# An antibody Fv against a DUF6471 domain-containing protein

The target was a DUF6471 domain-containing protein from Pseudomonadota: MVDWYQVAGNVLRAELARQGISYRQLATLLAGIGVSETQRSIANKMSRGSFSFAFFLQCMRALGRMDFRVDLTDIS

The starting binder was an antibody Fv: VH: QVQLQESGPGLVKPSETLSLTCAVSGYSLSEKAFWGWIRQPPGKGLEWIGSIFDEDLPFYNPSLKSRVTISVDTSKNQFSLKLSSVTAADTAVYYCAGIKNFFYTFGNWGQGTLVTVSS VL: QSVLTQPPSVSAAPGQKVTISCSGSSSKFGNFHASWYQQLPGTAPKRLIYDTYKRSSGIPDRFSGSKSGTSATLGITGLQTGDEADYYCGTRIGVLTTVFGGGTKLEIK

The predicted pose of the binder on its target:
């Protein structure tokens, strides 16, 4: 049985880990694009995995991504 | 309009610390932005030295990290560079620059100051 | 760490157009935005393009940015003698590290 909330959290955590970005740094980057988030709120969102797609897009923009691909091949 | 101006000694002896200050006008350093230092050896390209975000999150070029400190003084609206243990290879024009938005690019630059490392 | 690759020089006549490329390893950079800087002789760099496609305030529309495959490109049309300068691309990688390309000298003949 796939826990889709865990998958969502893992996708975003993996991108942060790949870039070496902490939740505190992510909060700061989000502030730089006019998105108000705290380190604690981000940690809660990551733990639950139930964050909105809008939040995901804000994160990708704050991280400087032009696009993002999710490989779903191994999720079963 | 945001303006940046470098200041500091133009001549530094080998093994000493290069110390520069960037004065910022038209923007408060207490607001969210990136502030960086870039250098350019004579006749060569641009090299990023490091940046600092929101007073307390510095990021340094890995090749220089052990010798670099960047700090902010919000009361003077200035940020600074210290580069320790300099050699002739550190002779360059030093620029300060700022990023006011999420684009991670340097949109405002100082005019640059030449620092020569020589005995 | 990968270096952004630019041609060392390009040349063209006044009124013509030119493009300058900027290539990096996609495995290290991912799909990150590029910026472009102009450095006139004896002056500080000036940002022309950010966010790959967007002109900085006051930059004429004859300067443009684009991306083709894994390379970012600066386009300059209607070349003027005052465009003779060094041009640098820049991008962000990893832990908020900034890298610049090696620079391209534009000569107007």
């Amino acid at each position: 049985m796939v826990d889709w909330y865990q998958v969502a959290g893992n996708v975003l955590r993996a991108e942060l880990a790949r870039q070496g970005i902490s939740y505190r740094q992510l909060a700061t980057l989000l502030a730089g694009i006019g998105v108000s988030e705290t380190q604690r709120s981000i940690a809660n969102k990551m733990s639950r995995g139930s964050f909105s797609f809008a939040f995901f897009l804000q994160c990708m923009r704050a991280l400087g991504r032009m696009d993002f691909r999710v490989d779903l091949t191994d999720i079963s | 309009q945001v303006q940046l101006q470098e200041s500091g000694p133009g001549l530094v002896k080998p093994s000493e610390t290069l110390s520069l200050t960037c004065a910022v006008s038209g923007y408060s350093l207490s607001e969210k932005a990136f502030w960086g230092w870039i250098r350019q050896p004579p006749g060569k390209g641009l090299e990023w030295i490091g940046s600092i975000f929101d007073e307390d999150l510095p990021f340094y070029n890995p090749s220089l990290k052990s010798r670099v400190t960047i700090s902010v003084d919000t009361s003077k609206n200035q940020f600074s560079l210290k580069l320790s243990s300099v050699t002739a290879a550190d002779t360059a024009v030093y620029y300060c620059a700022g990023i006011k938005n999420f684009f991670y690019t340097f949109g405002n630059w100082g005019q640059g100051t030449l620092v020569t490392v020589s005995s | 760490q990968s270096v952004l690759t630019q041609p060392p020089s390009v040349s063209a006549a006044p009124g013509q157009k030119v493009t300058i490329s900027c290539s990096g390893s996609s495995s290290k950079f991912g799909n990150f935005h590029a910026s472009w800087y102009q450095q006139l002789p004896g002056t500080a760099p000036k940002r022309l393009i950010y966010d790959t496609y967007k002109r900085s305030s006051g930059i004429p529309d004859r300067f443009s940015g684009s991306k083709s495959g894994t390379s970012a490109t600066l386009g300059i049309t209607g070349l003027q003698t005052g465009d003779e300068a060094d041009y640098y691309c820049g991008t962000r990688i990893g832990v908020l590290t900034t890298v610049f390309g090696g620079g391209t000298k534009l000569e107007i003949k």

The site comprised two stretches of the target. One ran from Gln19 through a short loop into a helix bearing Arg24, Thr28, Leu29 and Ile33. The other ran from a helix end, Arg61 to Leu63, into a loop spanning Gly64 to Arg69. Numbering is sequential along each chain and follows no antibody scheme.

All structures and binding outcomes were computed, and none was measured. Each candidate was built from, and compared with, the best design so far, called the reference.

## The Thr28 helix and the Met66 loop

Candidate 1 changed heavy-chain phenylalanine 53 to methionine and light-chain glycine 30 to arginine, which according to the model increased binding. The starting Fv could not be placed reliably on the target. Now heavy-chain Met53 rested against target Thr28, and light-chain Arg30 grazed target Met66. Neither swap could be credited alone, and both were carried into the new reference.

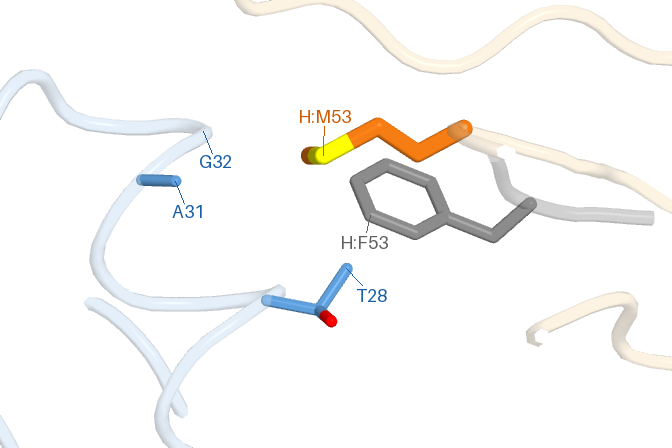
Heavy-chain phenylalanine 53 (gray, the old side chain) to methionine (orange, the new), with target Thr28, Ala31 and Gly32 in blue. These views use one predicted model apiece and draw its polar contacts as dashes; the text counts only contacts that most of the models share.

When candidate 2 changed light-chain asparagine 31 to serine, the predicted verdict was essentially no change. Both residues formed a backbone-to-backbone hydrogen bond with target Met66 and a hydrogen bond with target Asp67. The smaller serine exchanged packing against target Arg65 for a hydrogen bond, apparently an even trade. The swap was not kept.

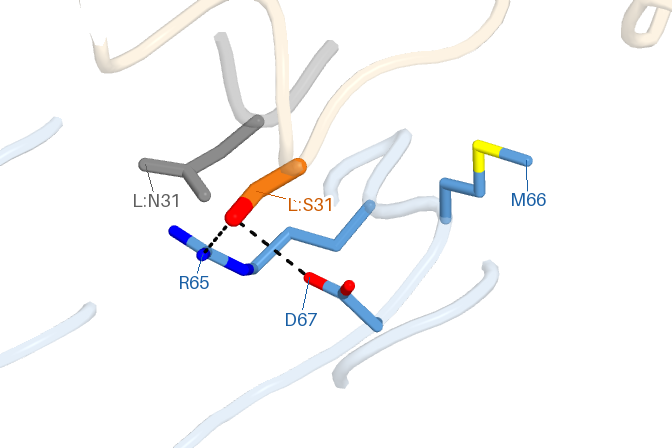
Light-chain asparagine 31 to serine, with target Arg65, Met66 and Asp67.

Engineered into the reference as candidate 3, light-chain histidine 33 to isoleucine and arginine 92 to isoleucine loosened predicted binding. His33 had lain against target Met66, and Arg92 had hydrogen-bonded to the backbone of target Leu63, which an isoleucine side chain cannot do. The candidate had no dependable placement to show which loss mattered, and it was dropped.

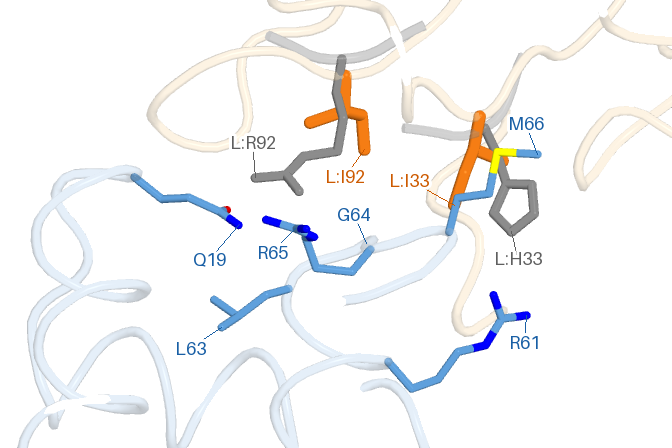
Light-chain histidine 33 and arginine 92 to isoleucine, laid onto the earlier pose, with target Leu63, Gly64 and Met66.

Relative to the reference, heavy-chain phenylalanine 103 to leucine made the modelled interaction of candidate 4 neither stronger nor weaker. The ring, in CDR-H3, had only brushed target Arg61, and leucine found no lasting partner. Elsewhere, heavy-chain Tyr104 gained contact with target Gly64 while heavy-chain Lys32 lost target Ala31. The reference stood.

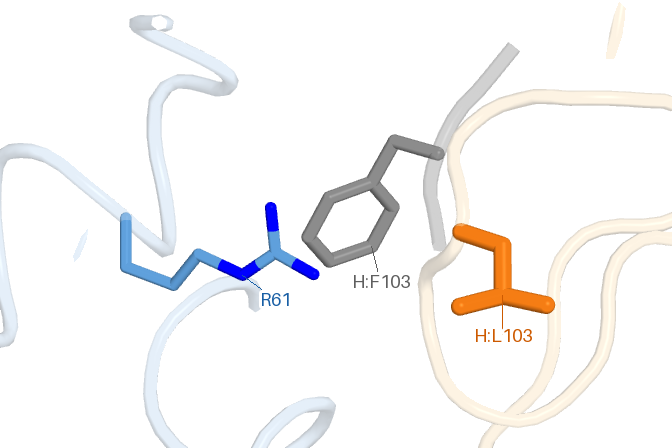
Heavy-chain phenylalanine 103 to leucine beside target Arg61, with the old binder laid onto the new pose.

Once candidate 5 changed light-chain tyrosine 53 to phenylalanine, the predicted interaction was preserved. Removing the hydroxyl from this CDR-L2 residue cost only a glancing contact with target Met66, which suggested a peripheral position. Tyrosine stayed.

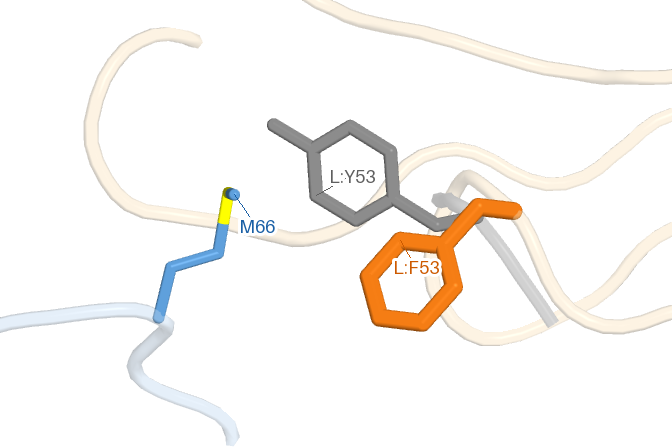
Light-chain tyrosine 53 to phenylalanine, with target Met66.

Following light-chain histidine 33 to aspartate and threonine 52 to asparagine, candidate 6 was expected to bind far worse than the reference. It could not be positioned reliably and was discarded. Thr52 had merely skimmed target Met66, whereas His33 had sat against it. A carboxylate beside that nonpolar side chain was a plausible cause, although the swaps were not separated.

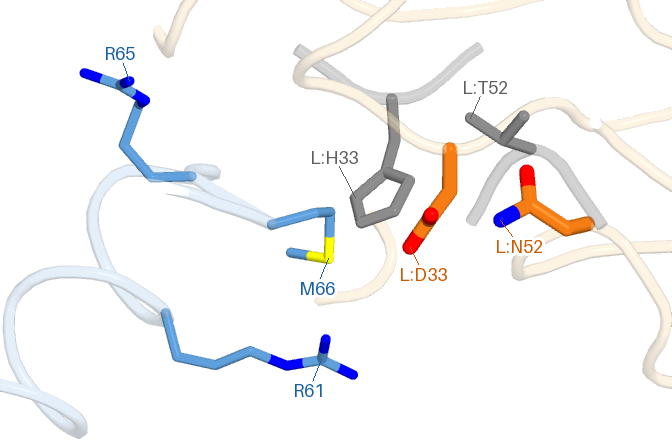
Light-chain histidine 33 to aspartate and threonine 52 to asparagine, with target Arg61, Arg65 and Met66.

## Around target Leu29, Gly32 and Arg65

Candidate 7 changed heavy-chain phenylalanine 34 to glycine and asparagine 101 to arginine, which in the model left binding about the same. Arg101 lay more fully against target Gly32 than asparagine had, but Gly34 gave up the ring's contact with target Leu29. Heavy-chain Met53 and Phe102 also parted from target Thr28 and Arg61, respectively. The contacts did not explain why these losses cost so little, and neither swap was kept.

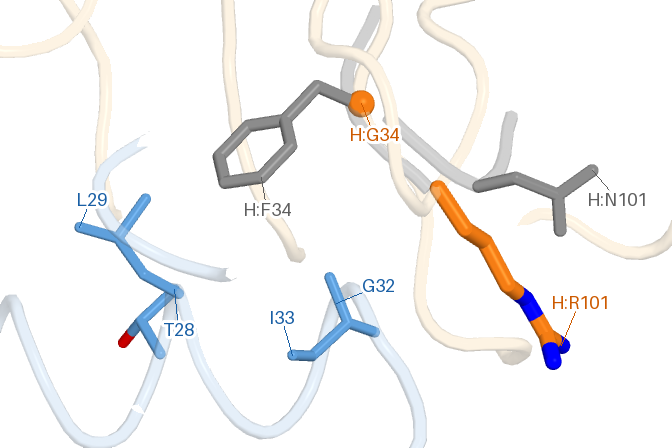
Heavy-chain asparagine 101 to arginine and phenylalanine 34 to glycine, with target Thr28, Leu29, Gly32 and Ile33.

When candidate 8 combined heavy-chain glutamate 31 to serine with light-chain asparagine 31 to serine and isoleucine 93 to aspartate, the computed verdict was no real change. Heavy-chain position 31 and light-chain position 93 had no persistent target partner before or after, which probably made their charges unimportant. Light-chain Ser31 bonded as in candidate 2. Light-chain Val95 gained target Gln19 and Leu63, while light-chain Phe32 lost Gln19 and Leu96 lost target Leu29. The reference remained.

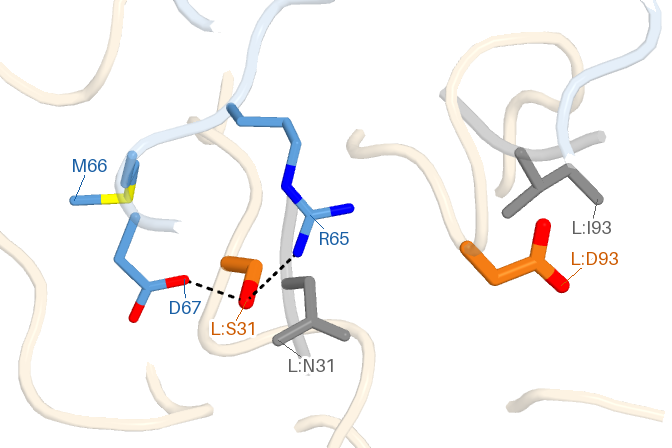
Light-chain asparagine 31 to serine and isoleucine 93 to aspartate, with target Arg65, Met66 and Asp67.

Built into candidate 9, light-chain phenylalanine 32 to leucine, threonine 52 to tyrosine and leucine 96 to isoleucine preserved predicted binding. Phe32 had covered target Gln19, Gly64 and Arg65, Thr52 had grazed Met66, and Leu96 had met Ile21 and Leu29. None of the replacements held a contact. The Fv shifted, however, bringing heavy-chain Phe102 onto target Leu29 and light-chain Arg30 into a salt bridge with target Asp67, though also near the positive Arg65. The new arrangement may have compensated, but it was not adopted.

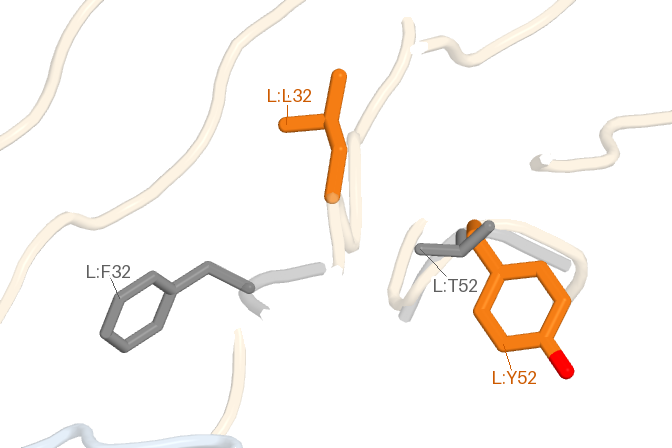
Light-chain phenylalanine 32 to leucine and threonine 52 to tyrosine, with the old binder laid onto the new pose.

Compared with the reference, heavy-chain phenylalanine 102 to isoleucine made the predicted interaction of candidate 10 neither stronger nor weaker. The ring had leaned on target Arg61, whereas isoleucine settled against target Gly32 and Ile33, and light-chain Leu96 lost target Leu29. One patch of packing seemed about as useful as the other, and Phe102 stayed.

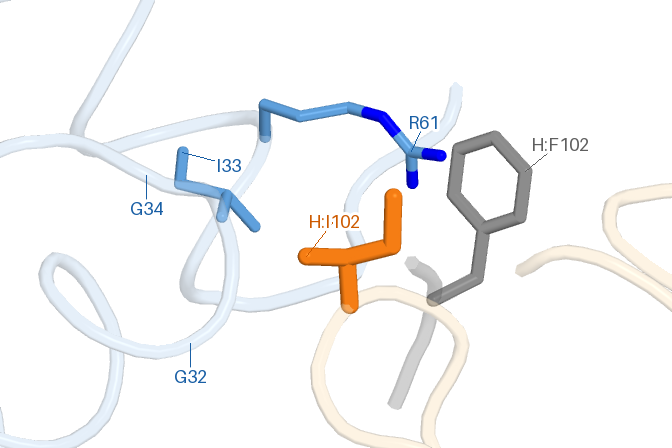
Heavy-chain phenylalanine 102 to isoleucine, with target Gly32, Ile33, Gly34 and Arg61.

Once candidate 11 changed light-chain phenylalanine 32 to leucine, histidine 33 to arginine and valine 95 to leucine, the modelled interaction was severely undermined. The two rings had lined the target loop from Gly64 to Met66, and Val95 had touched target Gly20. No credible complex emerged, and the swaps were dropped. Leu32 had been tolerated in candidate 9, so suspicion fell more on the other two, particularly the long, charged arginine at position 33.

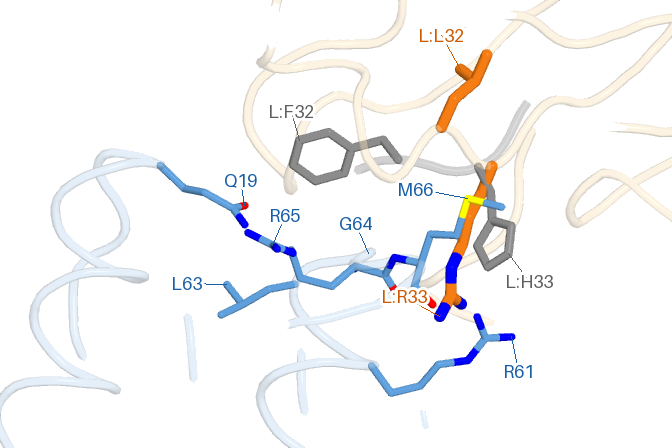
Light-chain histidine 33 to arginine and phenylalanine 32 to leucine, laid onto the earlier pose, with target Gln19, Gly64, Arg65 and Met66.

## The target backbone at Gly20, Ala62 and Met66

Following heavy-chain phenylalanine 59 to arginine, candidate 12 was expected to bind better than the reference. Phe59, in CDR-H2, had scarcely reached target Gln25, whereas arginine hydrogen-bonded to the backbone of target Gly20. Loops often leave carbonyls exposed, and a long hydrogen-bond donor probably suited this one.

Heavy-chain Asp56 and light-chain Val95 also gained backbone hydrogen bonds with target Gln25 and Gln19, respectively, and heavy-chain Tyr104 reached target Gly64. Heavy-chain Leu57 lost target Thr28, and light-chain Leu96 lost target Leu29. This candidate became the reference.

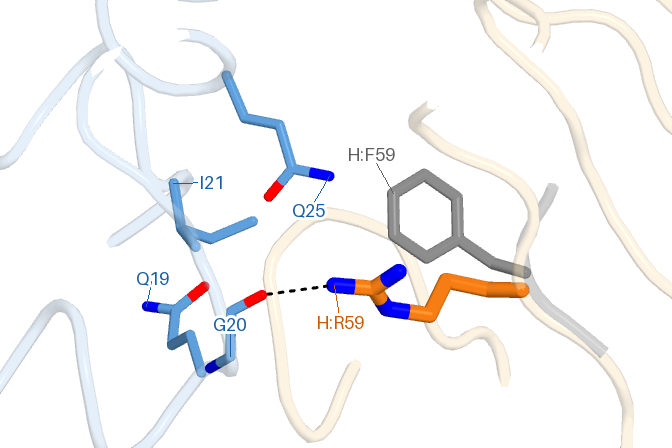
Heavy-chain phenylalanine 59 to arginine near target Gln19, Gly20, Ile21 and Gln25, with the old binder laid onto the new pose.

When candidate 13 changed heavy-chain aspartate 56 to tyrosine and tyrosine 104 to aspartate, the predicted verdict was severe impairment. Position 56 kept its backbone hydrogen bond with target Gln25 but lost a salt bridge with target Arg24. Tyr104 had covered target Ala62 and Gly64 and bonded to the Ala62 backbone, and the short aspartate did none of this. Either loss could have been responsible, and new packing of heavy-chain Phe103 against target Ile33 and Arg61 did not offset them. Both swaps were rejected.

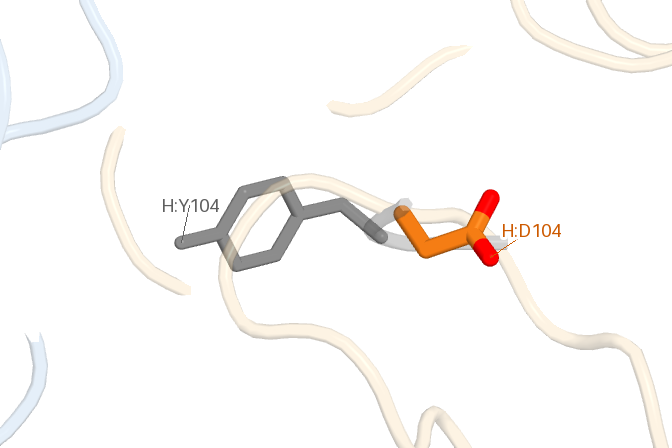
Heavy-chain tyrosine 104 to aspartate, with the old binder laid onto the new pose.

Engineered into the current reference as candidate 14, light-chain asparagine 31 to serine again preserved predicted binding. Serine kept the bonds to target Met66 and Asp67 and replaced packing against Arg65 with a hydrogen bond, while light-chain Tyr53 slipped off Met66. Either small polar residue appeared to serve, and the reference was unchanged.

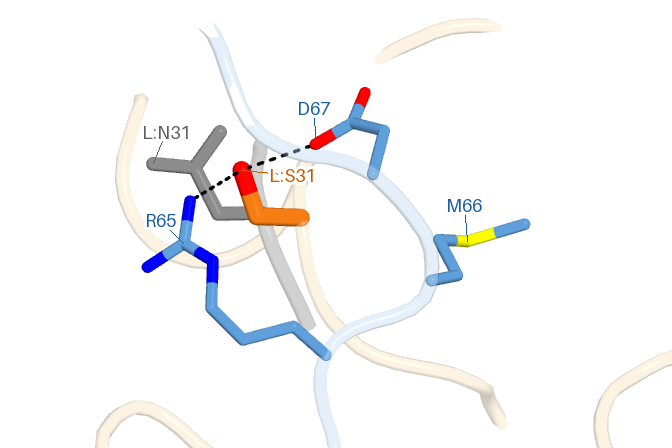
Light-chain asparagine 31 to serine, with target Arg65, Met66 and Asp67.

## The CDR3 loops and their neighbours

Relative to the reference, heavy-chain phenylalanine 102 to asparagine made the computed interaction of candidate 15 stronger. Phe102 had by now come to lie against target Gly32 and Ile33, yet asparagine made no stable contact. The only gain was between heavy-chain Leu57 and target Leu29, so the contacts did not readily explain the improvement. Asn102 was carried forward.

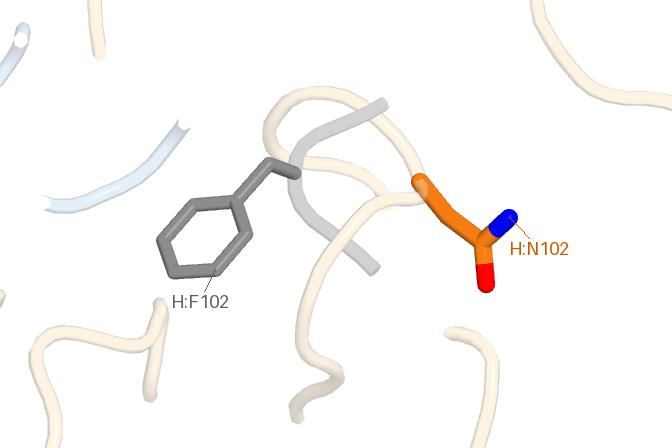
Heavy-chain phenylalanine 102 to asparagine, with the old binder laid onto the new pose.

Once candidate 16 combined heavy-chain aspartate 54 to glutamate with light-chain phenylalanine 32 to leucine and arginine 92 to methionine, the predicted interaction was greatly weakened. Two faint contacts actually grew: Glu54 met and hydrogen-bonded to target Thr28, and Met92 rested on target Gly64. However, Leu32 only skimmed the loop where the ring had covered target Gly64 and Arg65, and light-chain Asn31 and Lys67 lost packing against target Arg65 and Met66, respectively. A looser hold on this loop was a possible cause, but after candidate 9, leucine could not be blamed alone. The reference stood.

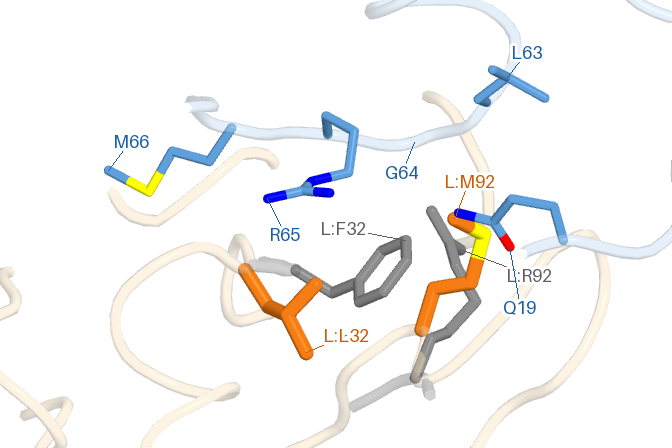
Light-chain phenylalanine 32 to leucine and arginine 92 to methionine, with target Gly64, Arg65 and Met66.

Following heavy-chain methionine 53 to tyrosine, together with light-chain asparagine 31 to serine and arginine 92 to asparagine, candidate 17 was expected to bind better than the reference. Tyr53 covered target Thr28 and Leu29 as methionine had, and neighbouring Asp54 closed onto Thr28. Ser31 kept hydrogen bonds to target Arg65 and Met66 and added one to Asp67, with less packing against Arg65. Asn92 gave up a marginal contact with target Gly64, and light-chain Val95 lost target Leu29. Serine alone had been neutral, which pointed to the other swaps or to the combination. All three entered the reference.

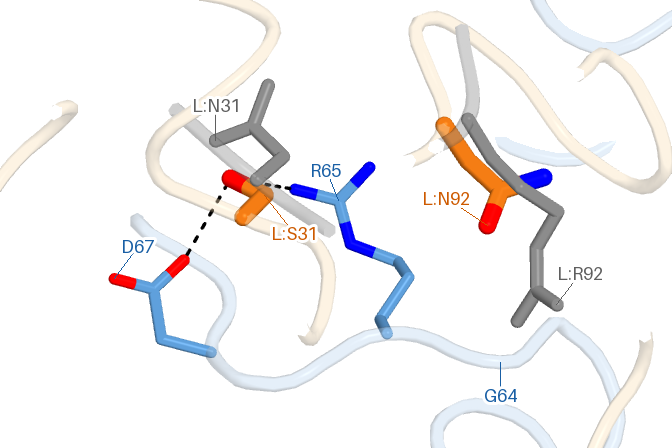
Light-chain asparagine 31 to serine and arginine 92 to asparagine, with target Gly64, Arg65 and Asp67.

Candidate 18 changed light-chain threonine 52 to histidine, glycine 94 to lysine and valine 95 to aspartate, which according to the model sharply decreased binding. Positions 52 and 94 made at most slight contacts before and after. Val95, however, had nestled among target Gln19, Ile21 and Leu63, whereas aspartate formed a salt bridge with target Arg18. The Fv shifted, separating heavy-chain Tyr53, Arg59 and Phe103 from target Thr28, Gly20 and Ile33, respectively. A charge probably suited the largely nonpolar valine site poorly, and even another new salt bridge, from heavy-chain Asp54 to target Arg24, did not compensate. The swaps were dropped.

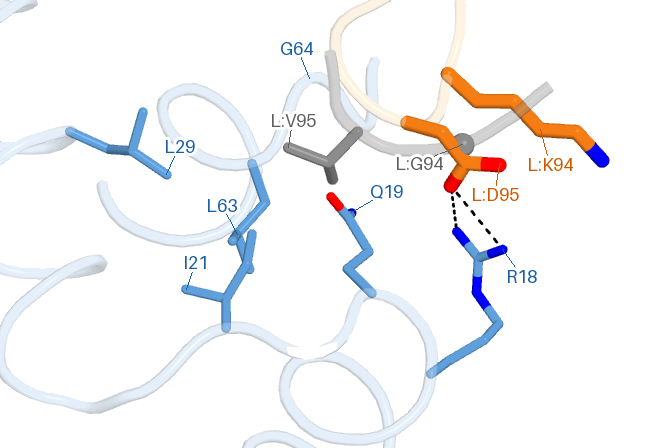
Light-chain valine 95 to aspartate and glycine 94 to lysine, with target Arg18, Gln19, Ile21, Leu63 and Gly64.

## The whole interface

The best design overall was candidate 17: VH: QVQLQESGPGLVKPSETLSLTCAVSGYSLSEKAFWGWIRQPPGKGLEWIGSIYDEDLPRYNPSLKSRVTISVDTSKNQFSLKLSSVTAADTAVYYCAGIKNNFYTFGNWGQGTLVTVSS VL: QSVLTQPPSVSAAPGQKVTISCSGSSSKFRSFHASWYQQLPGTAPKRLIYDTYKRSSGIPDRFSGSKSGTSATLGITGLQTGDEADYYCGTNIGVLTTVFGGGTKLEIK

It carried heavy-chain Tyr53, Arg59 and Asn102 and light-chain Arg30, Ser31 and Asn92. Its interface was modelled with confidence, and it was predicted to bind far better than the starting Fv.

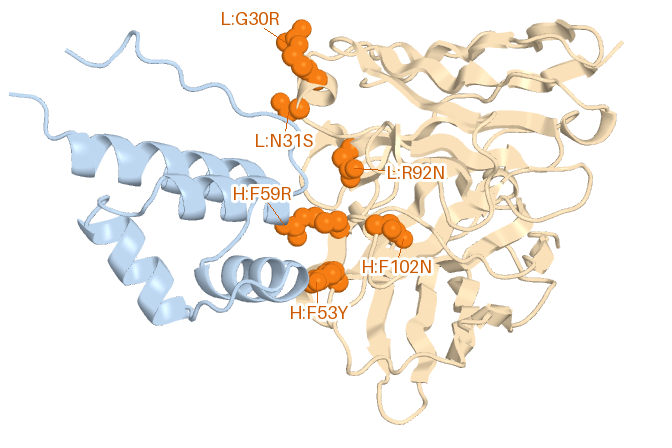
The final complex, with the target pale blue, the binder pale orange and side chains that differ from the start as orange spheres.

On the heavy chain, the predictions favored a long hydrogen-bond donor, Arg59, at the backbone of target Gln19 and Gly20, and broad side chains, Tyr53 and Leu57, along the target helix from Gln25 to Leu29. They favored keeping acidic Asp56 opposite target Arg24 and aromatic Tyr104 over target Ala62, although these two were only changed together. At position 102, a small polar residue fared better than phenylalanine.

On the light chain, they favored serine or asparagine at position 31, bonded to the target loop from Arg65 to Asp67, with the rings of Phe32 and His33 against target Gly64 to Met66. Compact, nonpolar Val95 suited target Ile21 and Leu63.

The changes to avoid, all inferred from combined swaps, were replacing light-chain His33, charging light-chain position 95, and removing heavy-chain Asp56 with Tyr104. New salt bridges or extra packing brought no predicted benefit when these central contacts were lost.